# A helical minibinder against a RelE/ParE family toxin

A lysine on one helix of the target met the starting binder in two ways, pairing with acidic side chains and lying against nonpolar ones. The target was a type II toxin-antitoxin system RelE/ParE family toxin from Paenibacillaceae, and the binder was a 69-residue miniprotein. All structures, and all verdicts on whether binding rose, fell or held, were computed rather than measured.

Target sequence: MSSESYIQPFIEQMIRNYRVDIRFKQGVLTEDLADYPKGDLKLILKAILKRFKTNSNPHDTVPGWVLHGDLKGAYKIRLLDEGIRIVYRIAEERADVTIVEIYAVGPRKNEMAYQIAKNRKDW

Starting binder: MSMEEIVERVKRELDSEEAQEYIEGLMFYREIELDAARESGDSEERREALRAEFLADIEALLEVYRARQ

Computed backbone of the complex, before any changes:
């Protein structure tokens, strides 16, 4: 079972339960997530869920979430024990749903997650 | 119903690999949601409600998928 089979129900449930439409930029599912074992995938998706589960203002963030420089306008989620970073931005706030785009998931080591996100930057 | 019982029932009752994979993905989501609720300090009653909701969703989906076979 590929990571993609877990993702579709996750996207649907996040919309249903939290009114957040999680969208993965091209490459995230097939490249970034492809080699993570099921346990790490669970932690990655849980971190995304926890970031948005409290129907709070999505821009009500803390300084440690904000990215700067070439990635200004994006945010990060840290999985400290695993050395994983998730890079996302809030693409649109509609009346019924907030659209969140995941730009990269990868190691913090050597700034890899951020370099991946820079290569996909389109904002 | 335990997660193991759900998996065995899905494999036994559904022909479609896609339906089986979708339901397994939904089970995976629910594990995530319950773990997050526990870590957030949600009440035991809230977590039980989430589990009950999930089981009802599974029963409804099994019924739908079986009818399509």

That lysine, target Lys42, faced the binder's second helix, which supplied most of the interface. Each variant made substitutions in the current lead, the highest-ranking binder so far, and was compared with it.

## Glu39 to Gln

This variant ranked far lower than the starting design. Glu39 had formed salt bridges with target Lys46 and Lys50, whereas glutamine only grazed Lys50. The two side chains are similar in size, so the missing charge was the likely cause.

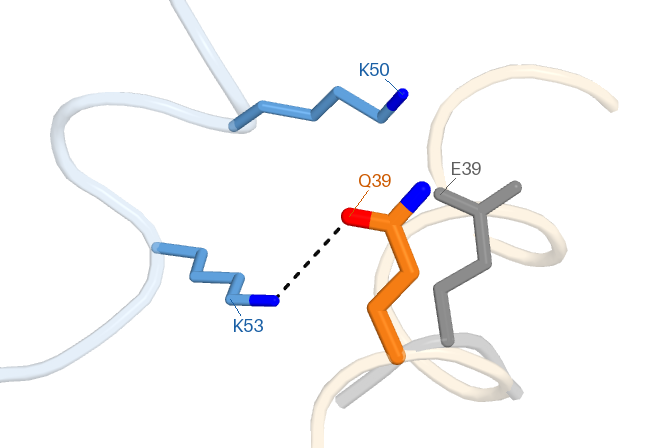
Glu39 to Gln near target Lys50 and Lys53, with the old binder superimposed on the new pose, the old side chain gray, the new orange and target residues blue. In every panel, a dashed line is a polar contact in that particular model; the text goes by what most predictions agree on, which may be fewer bonds.

## Gly25 to Ala and Ser40 to Glu

The pair ranked higher and became the current lead. Both original residues had scarcely reached the target. Ala25 now rested on target Tyr6 and Pro9, while Glu40 lay against target Lys50 and formed a salt bridge with Lys53. Either substitution could have supplied the gain.

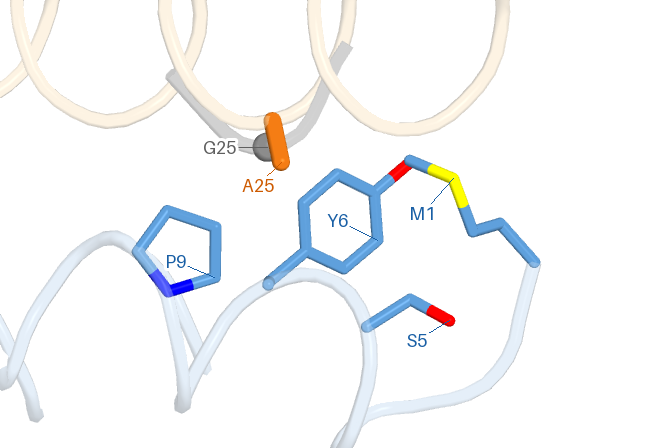
Gly25 to Ala beside target Tyr6 and Pro9.

## Ala25 to Ile, Ala36 to Ile and Glu40 to Gln

Together these ranked far lower. Both isoleucines touched more of the target, but binder Tyr22, Leu26 and Tyr29 lost packing, and a hydrogen bond replaced the salt bridge from position 40 to target Lys53. Crowding, lost charge or both may have been responsible.

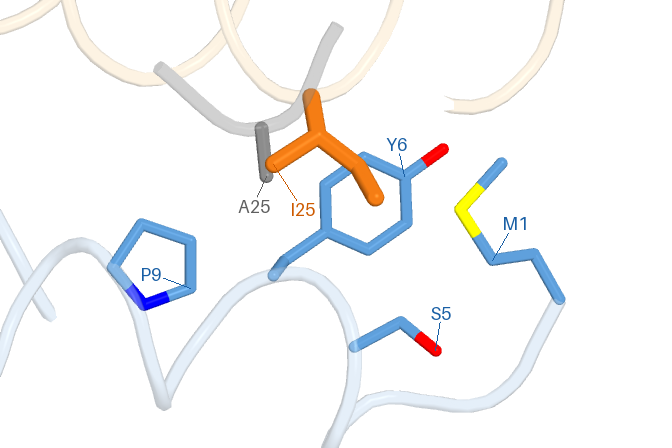
Ala25 to Ile among target Met1, Ser5, Tyr6 and Pro9.

## Arg30 to His

Histidine ranked higher and was carried forward. Arg30 had held a positive charge close to target Arg16. The mostly neutral histidine merely brushed target Gln13, which gained a hydrogen bond from binder Asp57. Relief of repulsion plausibly explained the improvement.

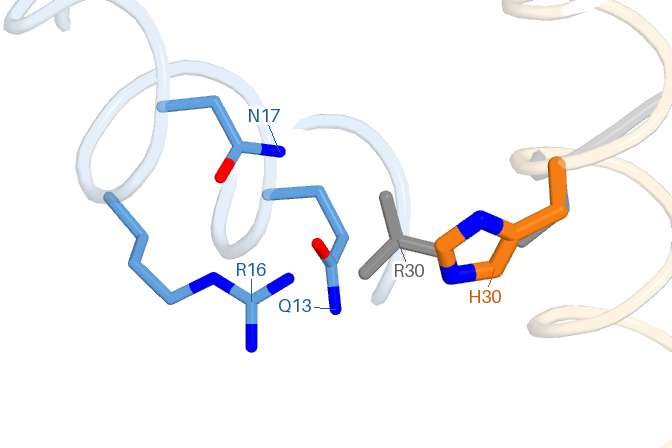
Arg30 to His near target Gln13, Arg16 and Asn17.

## Glu31 to Ser

With serine here, the design ranked lower. The short, neutral side chain could not maintain glutamate's salt bridge with target Lys42, suggesting that this pairing mattered even with binder Asp35 engaging the same lysine.

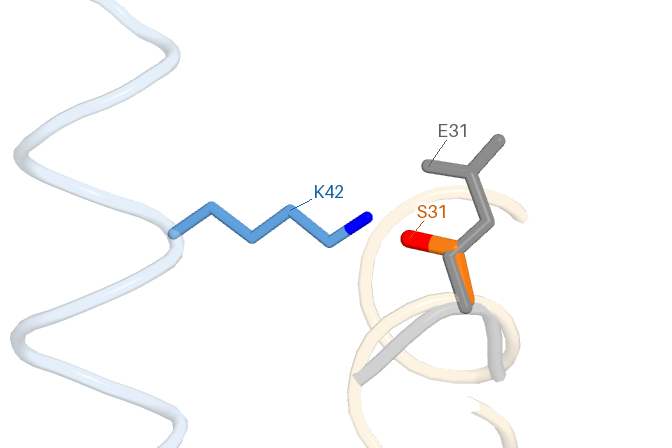
Glu31 to Ser opposite target Lys42.

## Asp15 to Thr and Asp57 to Gln

The ranking was essentially unchanged, and neither substitution was kept. Position 15, in a loop, had no lasting target contact. On the third helix, Gln57 gave up a hydrogen bond to target Gln13 and a salt bridge to Arg16, so these links appeared dispensable here.

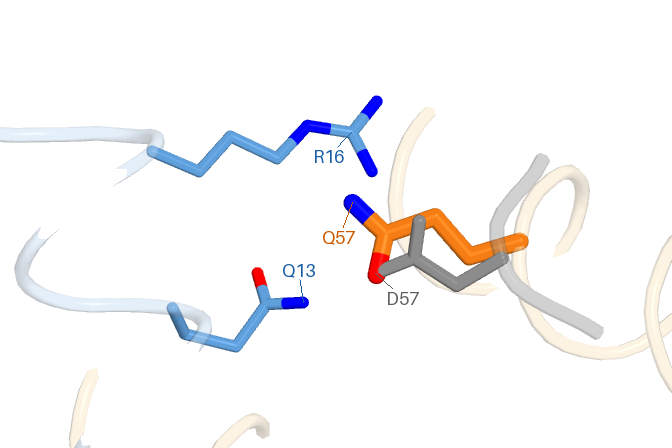
Asp57 to Gln beside target Gln13 and Arg16.

## Glu21 to His, Glu40 to His and Arg46 to Ala

This combination ranked lower. Position 21 still touched target Met1. His40 lay against target Lys53 and Thr54 without the former salt bridge, and binder Ala46 lost arginine's hydrogen bond to target Tyr18. Either polar loss could have contributed.

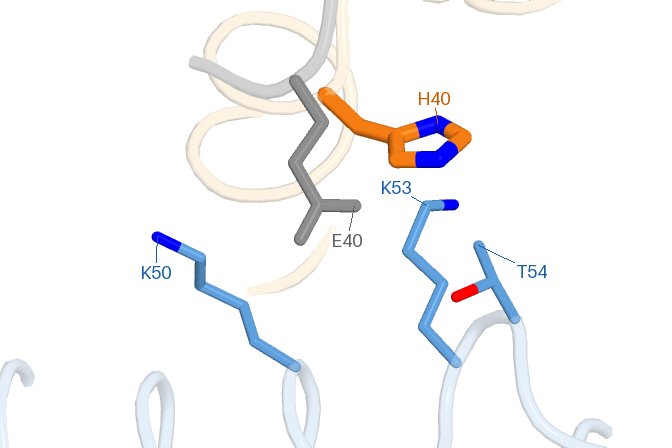
Glu40 to His near target Lys50, Lys53 and Thr54.

## Tyr22 to Asp, Glu31 to Asp and Glu53 to Lys

The variant ranked lower than the current lead. Asp22 lost tyrosine's packing against target Pro9 and its hydrogen bond to Glu12, while Asp31 kept the bridge to target Lys42. Binder Lys53 put positive charge at a position near target Arg16. Their separate effects remained unresolved.

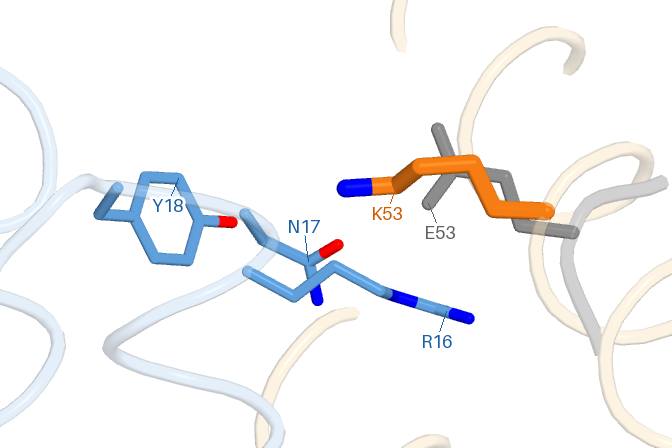
Binder Glu53 to Lys near target Arg16, Asn17 and Tyr18.

## Ile32 to Tyr

Tyrosine ranked far lower. Isoleucine had nestled among target Leu45, Leu49 and the side chains of Lys42 and Lys46. The variant could not be placed reliably on the target, so a poor fit of the larger, more polar ring was only an inference.

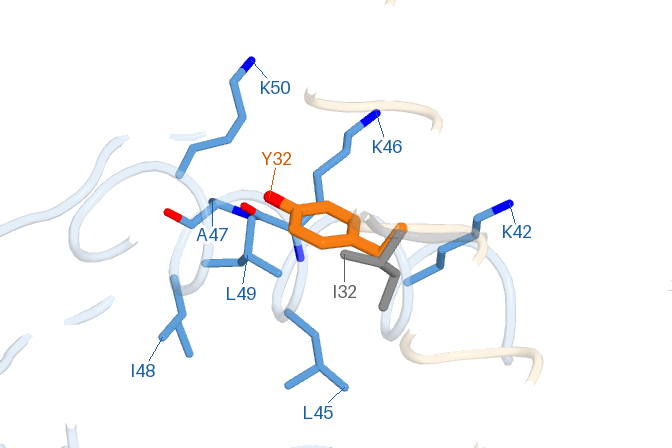
Ile32 to Tyr, superimposed on the earlier pose, among target Lys42, Leu45, Lys46 and Leu49.

## Glu31 to Lys

The charge reversal ranked far lower, and no dependable model of the complex emerged. Serine had simply removed the salt bridge to target Lys42; lysine probably added repulsion, consistent with the steeper fall.

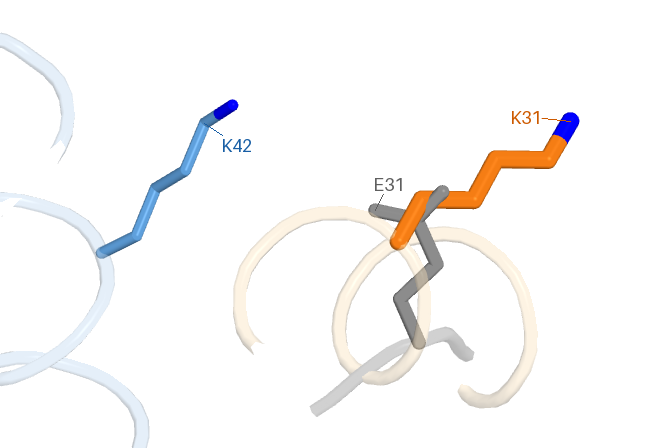
Glu31 to Lys with target Lys42.

## Ala25 to Gly, Phe28 to Met and Ala36 to Val

These ranked higher, and all entered the current lead. Gly25 surrendered alanine's packing. Flexible Met28 kept contact with target Tyr6 and Lys42 and exchanged Lys38 and Leu41 for Leu45, while Val36 extended its position's reach to target Lys53. The helix may have seated better overall, though no substitution could be credited alone.

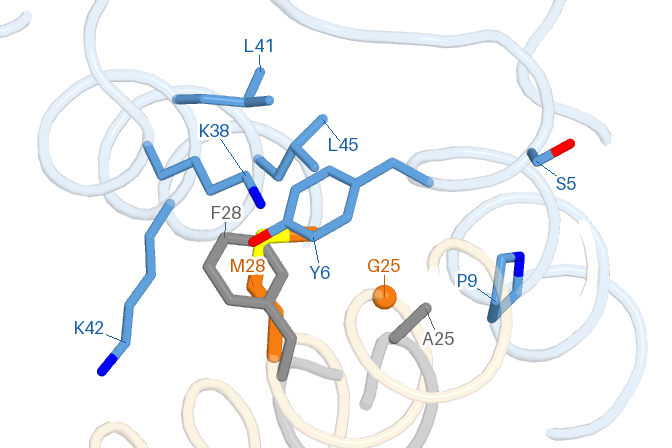
Phe28 to Met and Ala25 to Gly near target Tyr6, Pro9, Lys42 and Leu45.

## Ile32 to Trp

The design ranked far lower with tryptophan. The ring reached target Phe10 but left Leu49, and binder Glu31 and Asp35 both lost their bridges to target Lys42. As with tyrosine, the side chain seemed too bulky for this site.

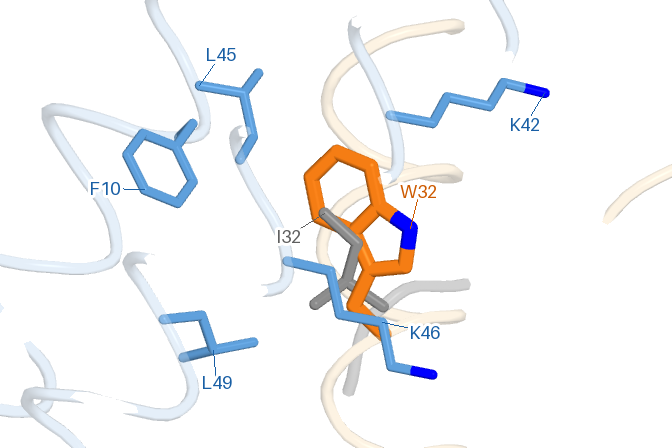
Ile32 to Trp among target Phe10, Lys42, Leu45, Lys46 and Leu49.

## Glu18 to Lys, Glu24 to Val and Leu26 to Met

This set ranked lower. Position 18 still only skimmed target Ser5, and position 24 stayed against target Tyr6. Met26 reached target Gln13, while binder Asp57 lost its polar contacts. Those had seemed dispensable earlier, so the contacts offered no clear explanation.

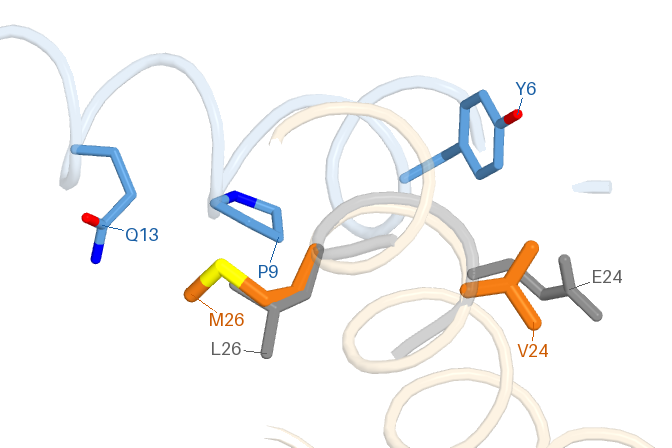
Leu26 to Met and Glu24 to Val beside target Tyr6, Pro9 and Gln13.

## Glu21 to Lys

Lysine ranked about level with the current lead and was not adopted. Both side chains made only glancing contact around target Ser5 and Tyr6. This peripheral position apparently tolerated either charge.

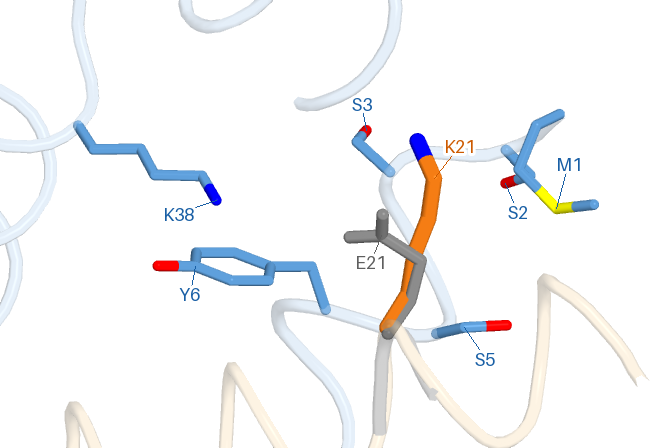
Glu21 to Lys near target Ser2, Ser5, Tyr6 and Lys38.

## Glu24 to Lys

This substitution ranked lower, although packing against target Tyr6 persisted. Glu24 had paired with target Lys38 in some variants, so an acid may have suited the local charge better even without a stable salt bridge.

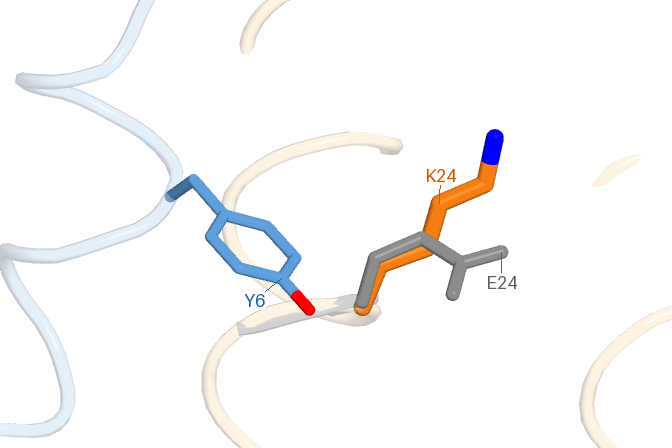
Glu24 to Lys against target Tyr6.

## Tyr22 to Asp and Met28 to Ile

The double substitution ranked far lower. Tyr22 had covered target Gln8, Pro9 and Glu12 and hydrogen-bonded to the last; aspartate hardly reached Pro9. Branched Ile28 kept target Tyr6 but traded Lys42 and Leu45 for Lys38. Lost packing at either position could have mattered.

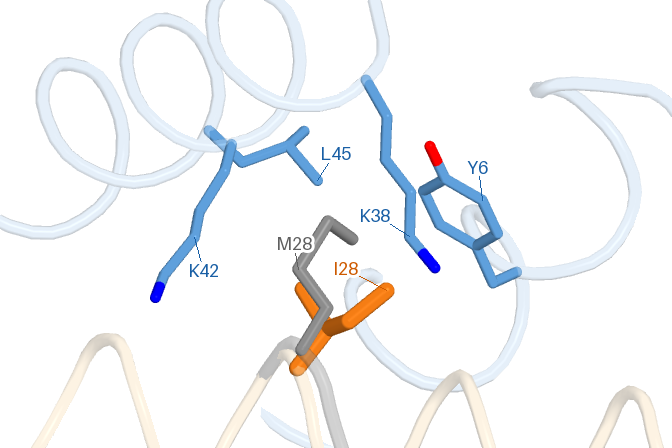
Met28 to Ile among target Tyr6, Lys38, Lys42 and Leu45.

## Tyr22 to Gln and Glu40 to Lys

The resulting design ranked lower. Gln22 rested on target Ser5, abandoning tyrosine's contacts, and Lys40 replaced the salt bridge to target Lys53 with a like charge. Both were plausible costs.

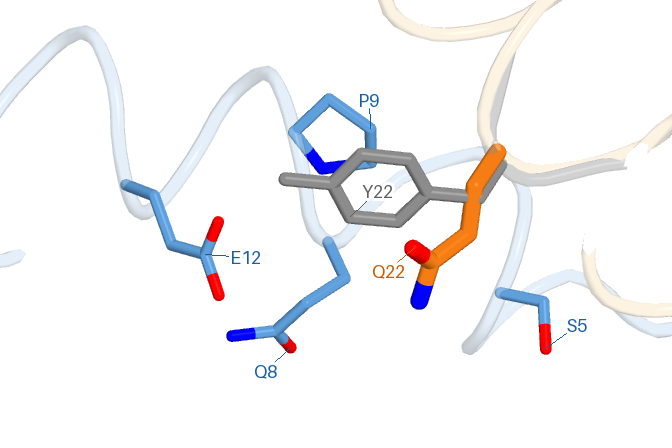
Tyr22 to Gln near target Ser5, Gln8, Pro9 and Glu12.

## Gly25 to Asp and Tyr29 to Lys

This variant ranked far lower, with no trustworthy placement on the target. Tyr29 had lain against target Phe10, Gln13 and Leu49 and hydrogen-bonded to Asn17, while Gly25 faced target Tyr6 and Pro9. Charges were presumably unwelcome at one or both of these largely nonpolar spots.

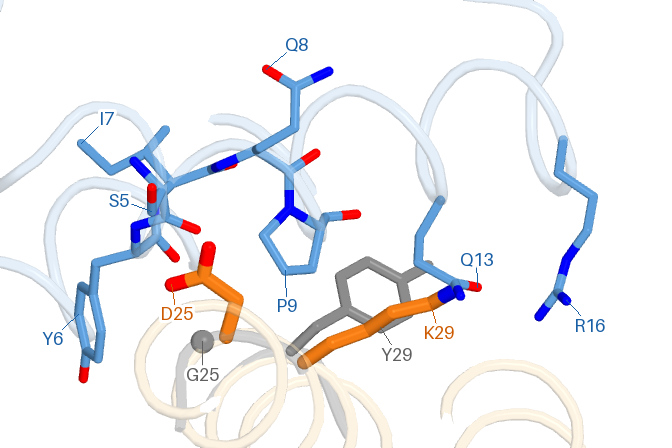
Tyr29 to Lys and Gly25 to Asp, superimposed on the earlier pose, near target Tyr6, Pro9, Gln13 and Arg16.

## Leu26 to Phe and Glu31 to Asp

The two together ranked lower. Phe26 added contact with target Gln13, which lost its hydrogen bond to binder Asp57. Asp31 touched target Lys42 without a salt bridge. It had formed one in an earlier variant, so the shorter acid may have been a less consistent partner, although its effect was never isolated.

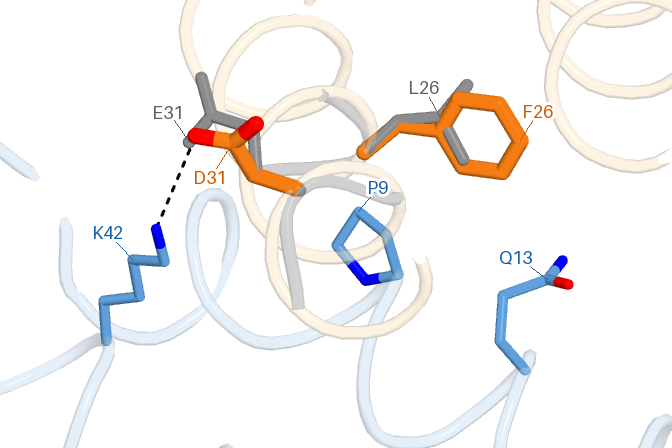
Leu26 to Phe and Glu31 to Asp with target Pro9, Gln13 and Lys42.

## The resulting binder

The best design came from the variant combining Ala25 to Gly, Phe28 to Met and Ala36 to Val. It also retained Arg30 to His and Ser40 to Glu, with position 25 back at its original glycine, and ranked far higher than the start.

Final binder: MSMEEIVERVKRELDSEEAQEYIEGLMMYHEIELDVAREEGDSEERREALRAEFLADIEALLEVYRARQ

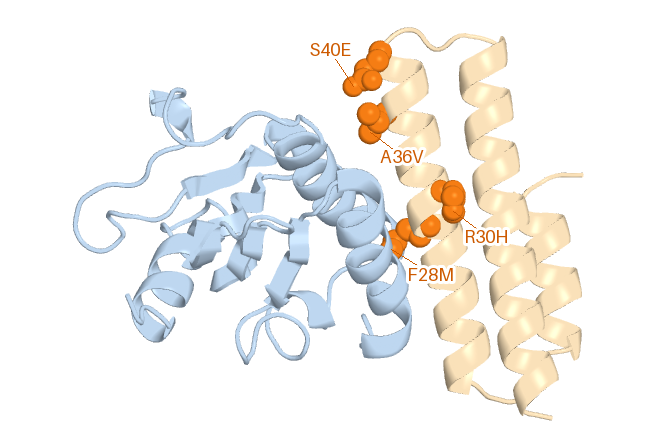
The final complex, with the target pale blue, the binder pale orange and side chains that differ from the start as orange spheres.

## What this target wants from a binder

The predictions favored a helix with a closely fitted nonpolar center. Binder Ile32 sat against target Leu45 and Leu49, flanked by Met28 and Val36, with a small residue at position 25. Binder Tyr22 and Tyr29 combined ring packing with hydrogen bonds, although neither was varied alone.

Around this center, the predictions favored acids facing the target's lysines: binder Glu31 and Asp35 for Lys42, Glu39 for Lys46 and Lys50, and Glu40 for Lys53. The evidence was most direct for Glu31 and Glu39. Histidine was preferred to arginine at binder position 30, near target Arg16.

For predicted binding, the choices to avoid were large aromatic rings at binder position 32, loss of negative charge at 31 or 39, and lysine at 24. Combined substitutions also cautioned against bulk or charge at 25 and against replacing Tyr22, Tyr29 or Glu40.